Q: What chemical problem does this site pose?

A: The target is an HdeA/HdeB family protein from Rhodoblastus. The site is mostly helical, with several lysines surrounding a valine and a tyrosine, so a binder has to accommodate positive charges and nonpolar surface side by side. Every structure and binding outcome here comes from calculation, with nothing measured.

Q: The binder is an 83-residue minibinder, and these are the sequences.

Target: MNRNLFVAVALLAAFAGRPASAQVVLQMDQITCRQFLDADPERQILIGSWVGGYYSASKNLNIFQSIYAKRNTEVAVKYCEKHKDDSFLNVWMKTAH

Starting binder: SLKKEIESLIIQIDRILVYLENRVKEMKAAGDPGADELEESVQTLDGIVDKLDKKVPTASEQEQREIIAILKKVLKIAQALAA

Folding the sequences together gives this model.
């Protein structure tokens, strides 16, 4: 078996064996406070923004008030620091106001 | 339940402590000499809440009632600081 055939087979197997991970499914209620707190700032903004939107939808709100969104996230973070194994979504929903 | 009441009190206190922490940041930026004293008060209240919260999973019903009484006092102090 020549080296060029072996390399080509290995590359095809790597691509063929790769899952269709472009469809990343996140169960938002399973993101823990620890995972949120340890995430980089970009991921924190994405998760926090989604959770804030979910909260607004649950209250039939179609407006965004950035000062309340910031404070709601800060309170959730404070509670999360004491409850790192809790669901971040569940903490956010119960601490928001 | 008593644990739900404890949770509610902790959340109410945490909301006020976040407000006070932000006030401390604003006072420091403005050079307000009262910032350090307020920060120390907030840290003291936060430490009390943390210690009580850690006792809740193993607390008896009577201990939970005692925790509630203390948290109500902490809430009143936090509210007075925020006034």
């Amino acid at each position: 078996m020549n080296r060029n055939l072996f390399v080509a087979v290995a590359l095809l197997a790597a691509f063929a064996g790769r899952p269709a991970s472009a469809q990343v499914v996140l169960q938002m209620d399973q993101i823990t406070c620890r995972q949120f707190l340890d995430a980089d700032p970009e991921r924190q903004i994405l998760i926090g923004s989604w959770v804030g939107g979910y909260y607004s939808a649950s209250k039939n709100l179609n407006i965004f008030q950035s000062i309340y969104a910031k404070r709601n996230t800060e309170v959730a973070v404070k509670y999360c620091e004491k409850h790192k194994d809790d669901s971040f979504l569940n903490v956010w929903m119960k601490t928001a106001h | 339940s008593l644990k739900k009441e404890i949770e509610s009190l902790i959340i109410q206190i945490d909301r006020i402590l976040v407000y006070l922490e932000n006030r401390v940041k604003e006072m420091k930026a403005a050079g307000d000499p009262g910032a350090d004293e307020l920060e120390e008060s907030v840290q003291t209240l936060d430490g009390i809440v943390d210690k009580l919260d850690k006792k809740v999973p193993t607390a008896s019903e009577q201990e939970q009632r005692e925790i509630i009484a203390i948290l109500k006092k902490v809430l009143k102090i936090a509210q007075a600081l925020a006034a």

How do they meet?

A: The binder's first helix lays I10, I11, L17 and V18 along the target's V75, K78 and Y79, with polar residues alongside. Its second helix adds D46 and D53. Each trial is compared with the parent sequence, meaning the best design up to that point.

Q: Trial 1 makes I11K and V49S. What happens?

A: It underperforms in silico by a wide margin, and no reliable complex emerges. In the parent, binder I11 nestles against the target's Y79, K94 and T95, while V49 only grazes target K82. Putting a positive charge into that contact, beside a lysine, is a plausible cause, though V49S may contribute.

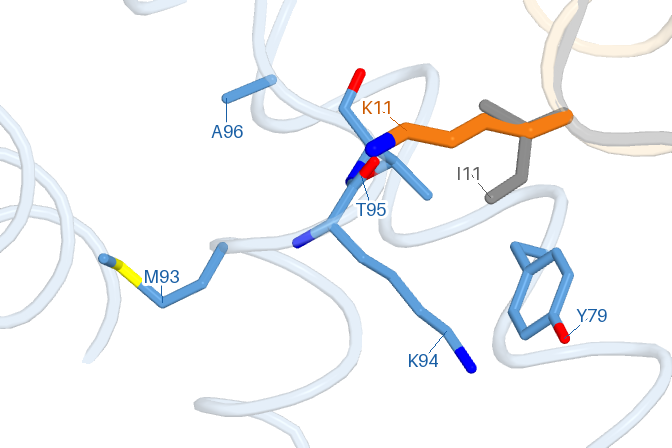
I11K is overlaid on the parent's pose near target Y79, K94 and T95, with the old side chain gray, the new one orange and target residues blue. Dashes in these pictures mark polar contacts in a single prediction; the discussion ignores those that don't recur across predictions.

Q: What about R15K with E21M in trial 2?

A: Predicted affinity is far lower, and the binder's placement becomes uncertain. Binder R15 lies against target V75 and H97, hydrogen bonding to H97 and the T95 backbone. Lysine keeps the charge but lacks arginine's flat, branched hydrogen-bonding group. Methionine, meanwhile, cannot reproduce E21's salt bridge to target K78. Either loss could matter.

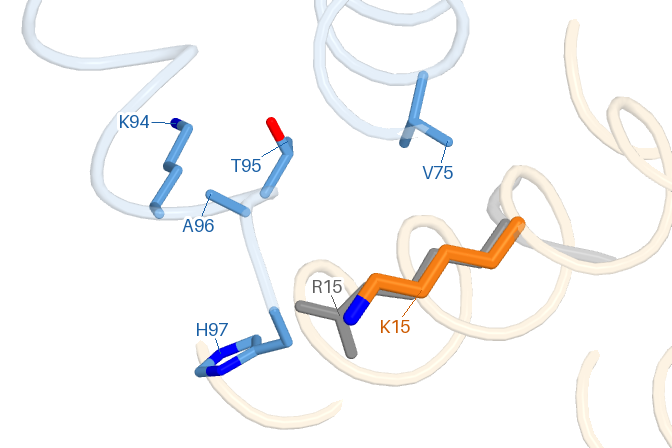
R15K is shown with target V75, T95 and H97.

Q: And trial 3, R15W with D50M?

A: This variant underperforms in silico. W15 retains the contacts with target V75 and H97 and the bond to the T95 backbone, and also reaches R71 and N72, but the hydrogen bond to H97 disappears. Binder M50 and V49 now rest against target K82, which both positions previously just brushed. The added contact apparently fails to repay the lost bond or charges.

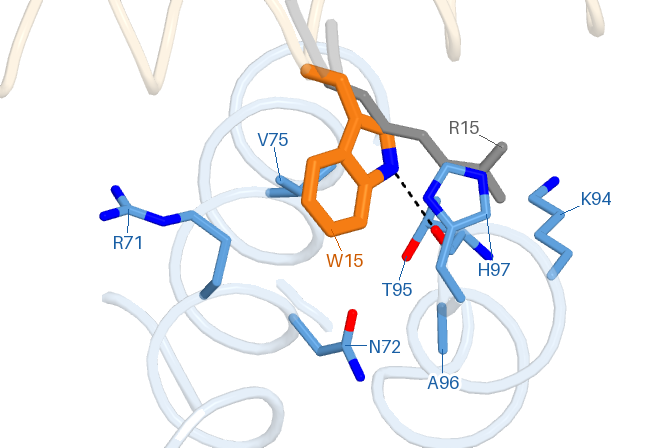
R15W is shown with target R71, N72, V75, T95 and H97.

Q: Trial 4 combines I11Q and V49L. How does it fare?

A: Its predicted affinity is much lower, with no dependable binding geometry. Position 49, at the fringe near target K82, stays hydrophobic this time, while position 11 becomes polar without a charge. Together with trial 1, this suggests that the patch around target Y79 and T95 wants a nonpolar partner.

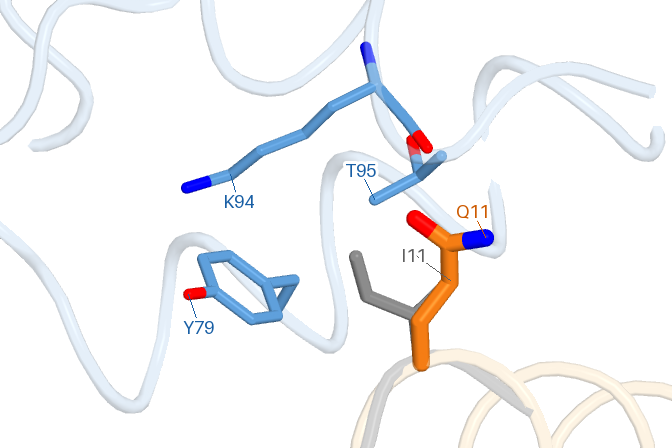
I11Q is overlaid on the parent's pose beside target Y79, K94 and T95.

Q: What do E7I and D53W do in trial 5?

A: The pair underperforms heavily in silico, leaving the arrangement of the chains unresolved. Binder E7 forms a salt bridge with target K94 in the parent, and D53 hydrogen bonds to target H83. Both carboxylates give way to hydrophobic groups, which probably suit these polar partners poorly.

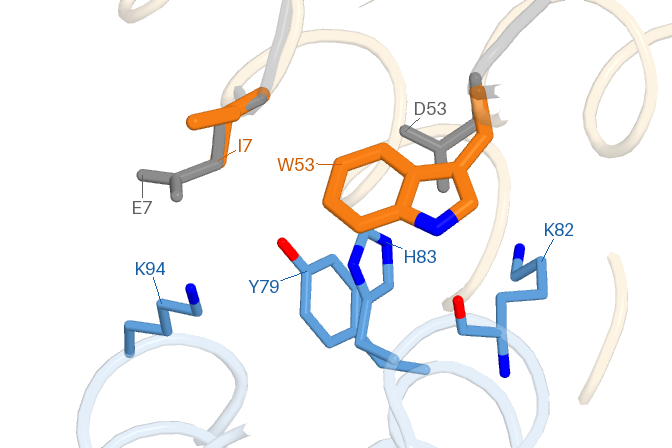
D53W and E7I are overlaid on the parent's pose with target Y79, K82, H83 and K94.

Q: How about N22Q and D53E in trial 6?

A: Predicted affinity is far lower, and no trustworthy complex forms. Each substitution preserves the functional group and adds one methylene. The parent's hydrogen bonds, from binder N22 to target E74 and from binder D53 to target H83, may depend on exact reach, although which matters here is unclear.

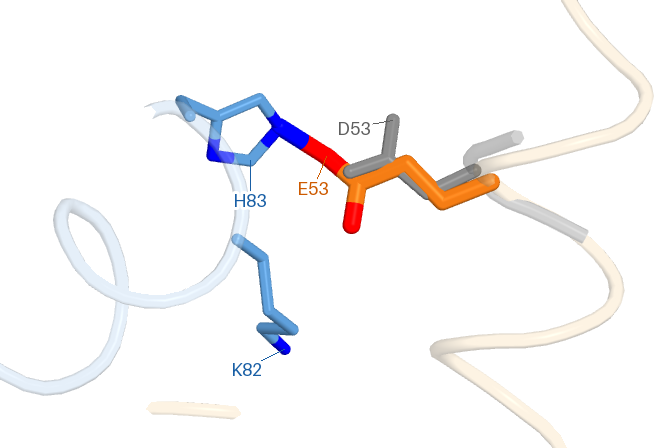
D53E is shown beside target K82 and H83.

Q: Trial 7 brings in E7Y and I10F. What is the result?

A: It underperforms badly in silico, without a well-defined docking position. Tyrosine gives up binder E7's salt bridge to target K94, while phenylalanine enlarges the residue touching target Y79. Both trials that remove E7's charge fare poorly, which points tentatively to the salt bridge, but the ring at position 10 cannot be judged separately.

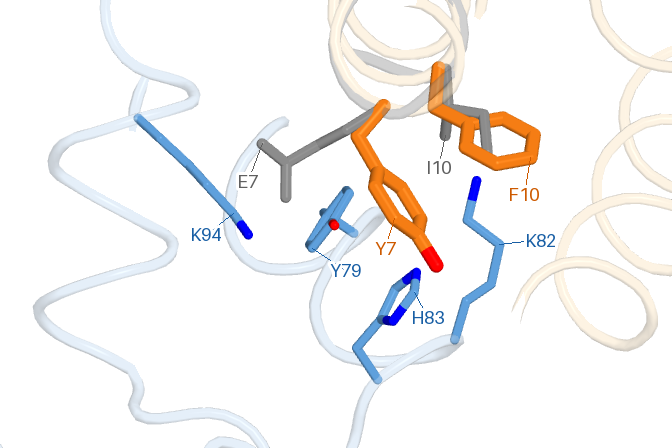
E7Y and I10F are overlaid on the parent's pose near target Y79, H83 and K94.

Q: And V42T with Q43K in trial 8?

A: Predicted affinity is essentially unchanged. Both positions lie on the binder's second helix and make no sustained contact with the target before or after, which probably explains the tolerance. Neither substitution is kept.

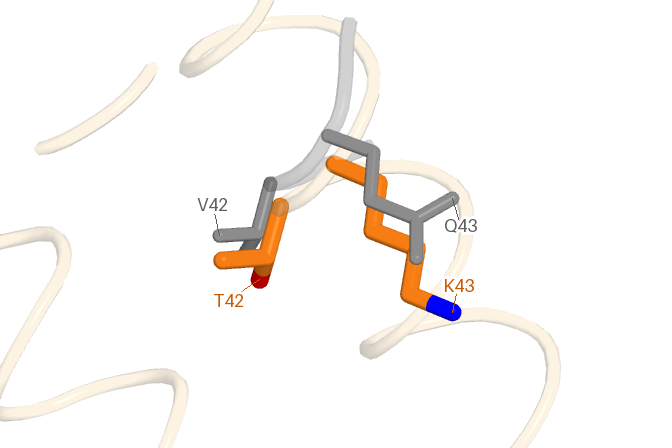
V42T and Q43K are shown, with no target residue near enough to draw.

Q: What follows from V18F and D50R in trial 9?

A: The variant greatly underperforms in silico, and its binding mode is uncertain. Binder V18 fits against target E74, V75 and K78, where a phenyl ring may be too bulky. D50R also turns a negative charge positive near target K82, so crowding and repulsion are both candidates.

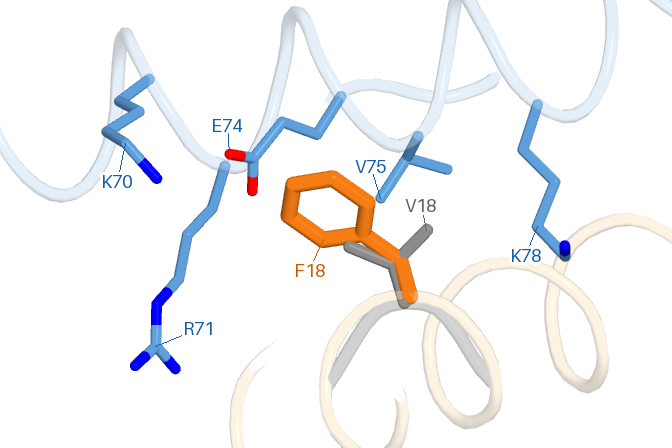
V18F is overlaid on the parent's pose with target E74, V75 and K78.

Q: Trial 10 pairs R15F with L17E. How does that compare?

A: Predicted affinity is much lower, with no credible placement on the target. Phenylalanine cannot make binder R15's side-chain hydrogen bonds to target T95 and H97. Binder L17 leans against target K78, and although glutamate could attract that lysine, it offers less nonpolar surface to its hydrocarbon stem. Both changes could be costly.

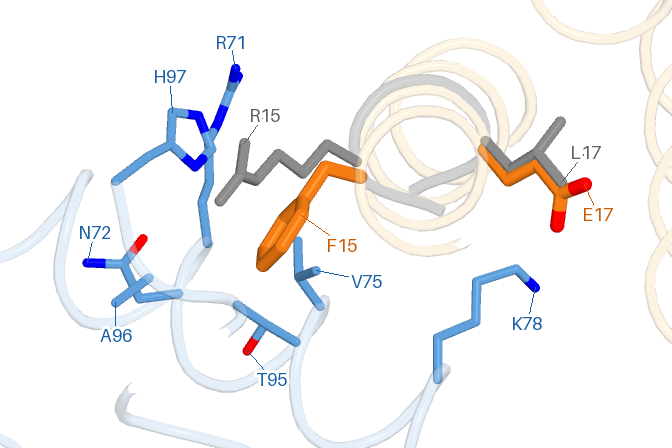
R15F and L17E are overlaid on the parent's pose near target V75, K78, T95 and H97.

Q: What about trial 11, with E21K and D50N?

A: In silico it underperforms severely, and the complex is not reliably defined. Binder E21's salt bridge to target K78 is exchanged for a potential meeting of like charges, and D50N removes an acid near target K82. A more positive binder face is probably a poor match for these lysines.

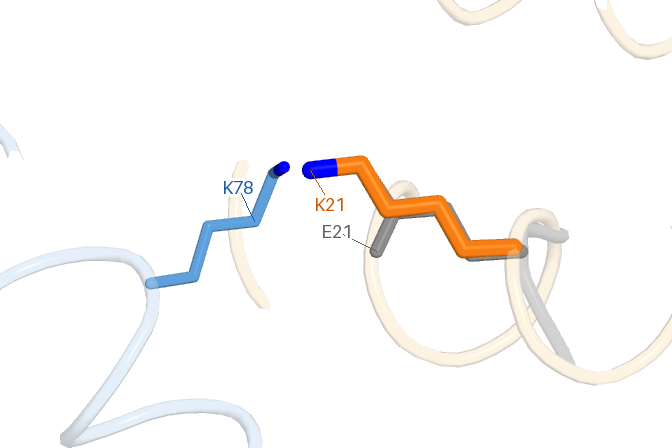
E21K is overlaid on the parent's pose beside target K78.

Q: Trial 12 makes V18Q and Y19N. What comes of it?

A: Predicted affinity is far lower, and no clear bound position emerges. Binder Y19 has no lasting target contact in the parent, so suspicion falls on placing a longer, polar side chain where V18 meets target V75 and K78. An effect of Y19N on the binder's own helix remains possible.

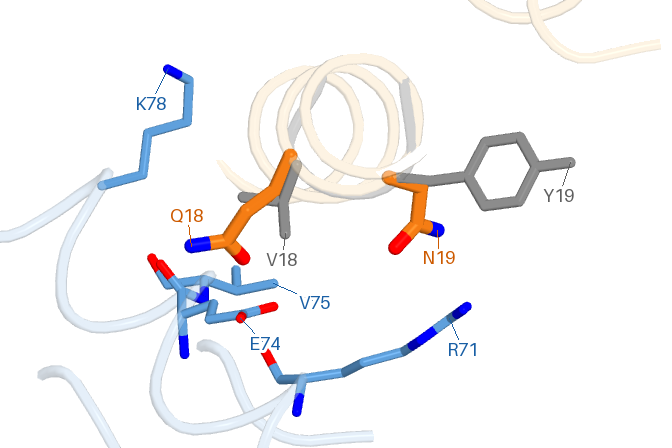
V18Q and Y19N are overlaid on the parent's pose with target E74, V75 and K78.

Q: How do I10V and D14I fare in trial 13?

A: They outperform the parent in silico, and this variant becomes the parent sequence. Binder V10 still touches target Y79. D14 lay against target K78 and formed a salt bridge with K82, whereas I14 contacts K78, Y79 and K82. Binder D46 now pairs with K82 as well as K78. The likely benefit is a more continuous hydrophobic strip, with another acid taking over the charge pairing, though neither substitution is tested alone.

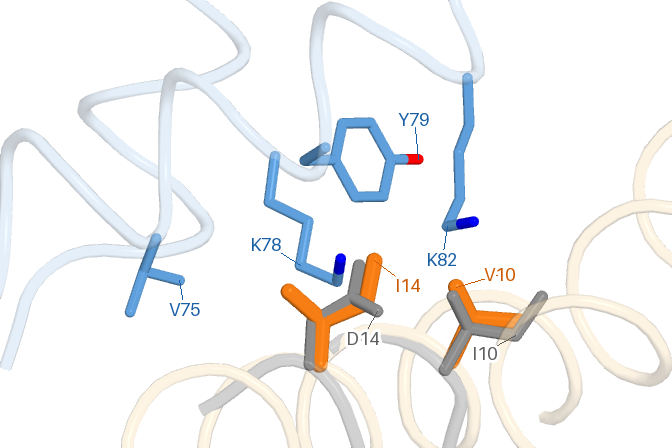
D14I and I10V are shown with target V75, K78, Y79 and K82.

Q: And N22D with D46Y in trial 14?

A: Predicted affinity is much lower than the new parent's. Binder D22 gains salt bridges to target K70 and R71, but sits close to the like charge of E74, formerly N22's hydrogen-bond partner. Y46 touches target K78 but cannot keep the salt bridges to K78 and K82, and binder E21 and V18 lose their hold on K78 too. Repulsion and the disruption around K78 seem to outweigh the gains.

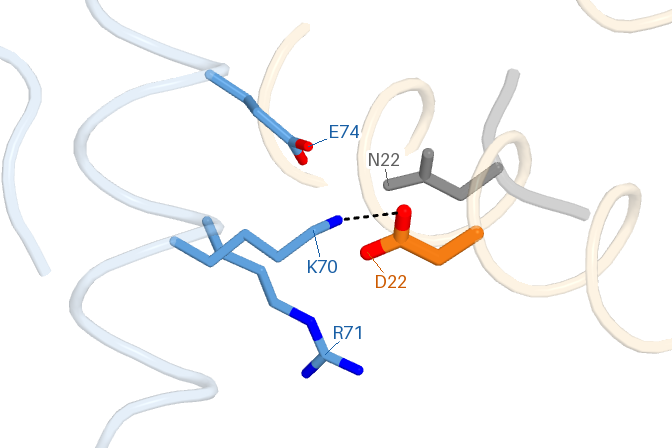
N22D is shown with target K70, R71 and E74.

Q: Trial 15 uses I11E and R15H. What happens?

A: This design underperforms in silico by a large margin. Binder E11 keeps only target T95 from isoleucine's contacts, and V10 loses target Y79. H15 still meets target V75 and H97 and bonds to the T95 backbone, but the hydrogen bond to H97 is gone. Uncovering Y79 and losing that bond may both contribute.

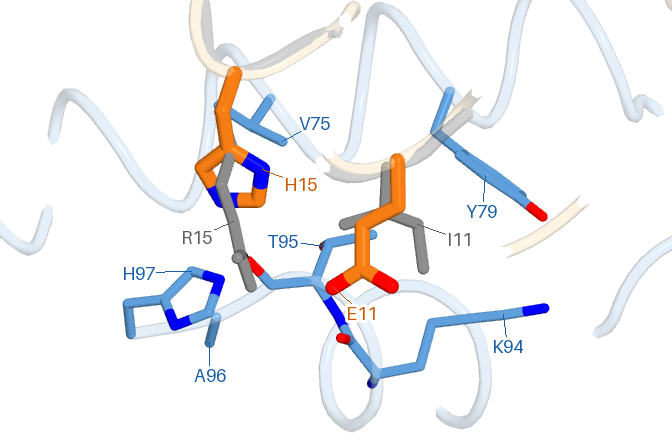
R15H and I11E are shown with target V75, Y79, K94, T95 and H97.

Q: What of V10L and I11Y in trial 16?

A: Its predicted affinity is far lower. Binder Y11 contacts target Y79, K94 and T95 just as isoleucine does, but L10 hardly reaches Y79, and binder E7 no longer lies against K94. The larger residue at 11 may displace its neighbors, suggesting that shape matters there along with hydrophobicity.

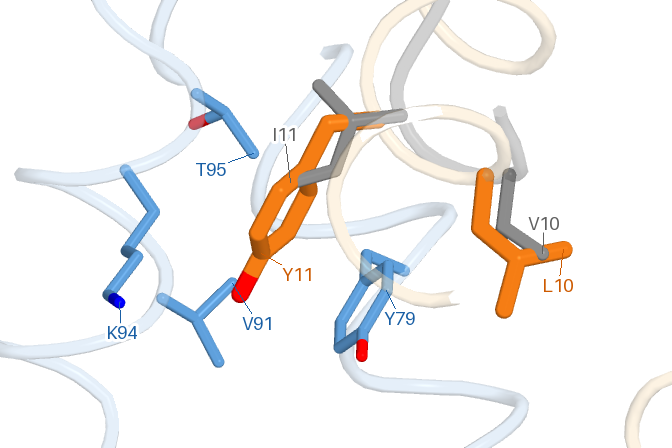
I11Y and V10L are shown with target Y79, V91, K94 and T95.

Q: How does trial 17, V10W with I14V, turn out?

A: It strongly underperforms in silico. Despite its size, binder W10 only skims target Y79. Shortening I14 to valine preserves the contact with target K78 but loses Y79 and K82. Both positions thus draw away from the tyrosine, a plausible reason for the decline.

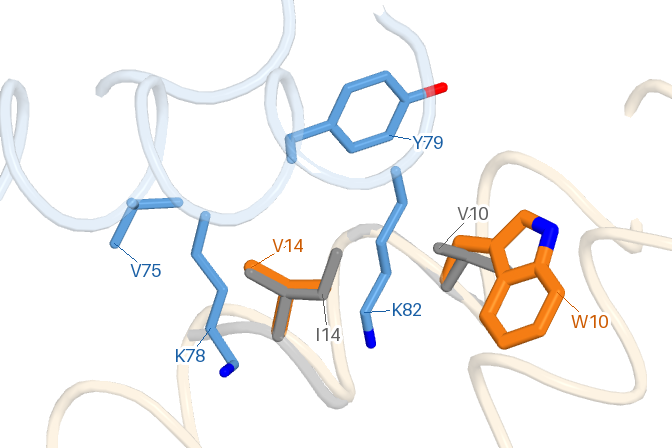
I14V and V10W are shown with target V75, K78, Y79 and K82.

Q: Trial 18 introduces V10Y and E37K. What is the outcome?

A: Predicted affinity is higher, so both substitutions enter the parent sequence. Binder Y10 keeps the contact with target Y79 and extends to H83. Binder I14 trades K82 for V75, R15 gains a hydrogen bond to the target's A96 backbone, and D50 settles against K82 as D46 lets go of it. Position 37 stays clear of the target, making tyrosine the likelier contributor, though that is unproven.

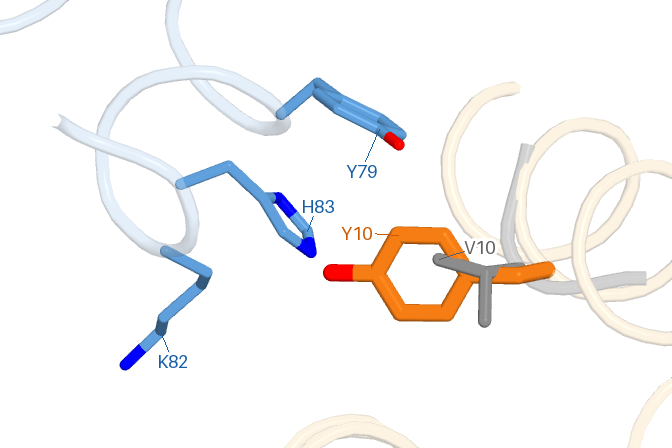
V10Y is shown with target Y79, K82 and H83.

Q: And Y10F with E21Q in trial 19?

A: The variant underperforms its parent in silico. Binder F10 still meets target Y79 and H83 and adds K82, but Q21 loses the salt bridge to target K78. Binder D46 regains K82, while I14, L17 and D50 lose contact with V75, K78 and K82, respectively. The missing charge is a reasonable suspect, though the tyrosine hydroxyl may also matter.

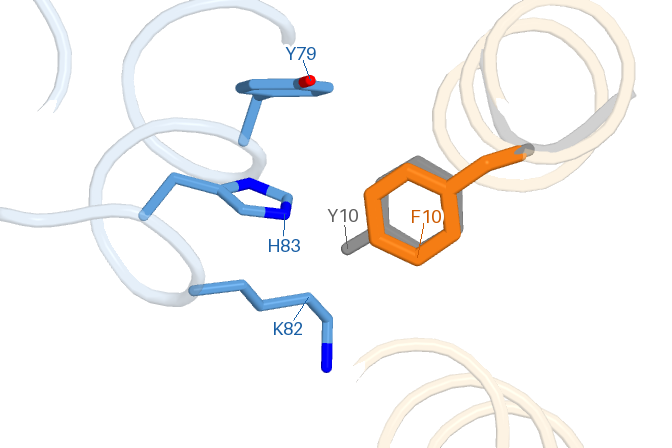
Y10F is shown with target Y79, K82 and H83.

Q: Which design is best overall?

A: The design from trial 18, which carries I10Y, D14I and E37K relative to the start. Its predicted affinity is far higher than the starting binder's, and its interface is modelled with confidence.

Final binder: SLKKEIESLYIQIIRILVYLENRVKEMKAAGDPGADKLEESVQTLDGIVDKLDKKVPTASEQEQREIIAILKKVLKIAQALAA

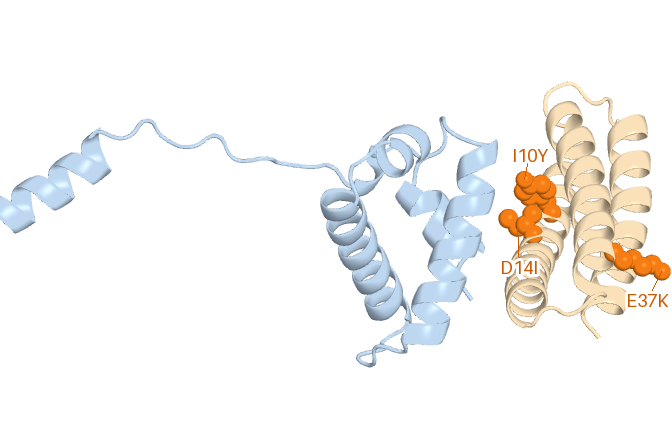
The final complex has the target in pale blue, the binder in pale orange and the side chains that differ from the start as orange spheres.

Q: What does this target want from a binder?

A: Because the substitutions come in pairs, individual preferences are inferences. The predictions favor a well-fitted hydrophobic strip on the binder's first helix: isoleucines at 11 and 14, leucine at 17 and valine at 18, covering target V75, Y79 and the lysine stems. Tyrosine at 10 extends that strip to target H83, and arginine at 15 combines surface contact with hydrogen bonds to the target's C-terminal backbone.

Around the strip, they favor binder acids facing target lysines: E7 at K94, E21 and D46 at K78, and D50 at K82. Short polar side chains suit the edges, with binder N22 facing E74 and D53 facing H83. The predictions argue against polar or bulky replacements at 11 and 18, replacing R15, removing or reversing those outer charges, and placing an acid beside target E74. An acid within the strip appears dispensable, as at position 14, where a hydrophobic side chain can reach Y79 while a neighboring acid serves K82.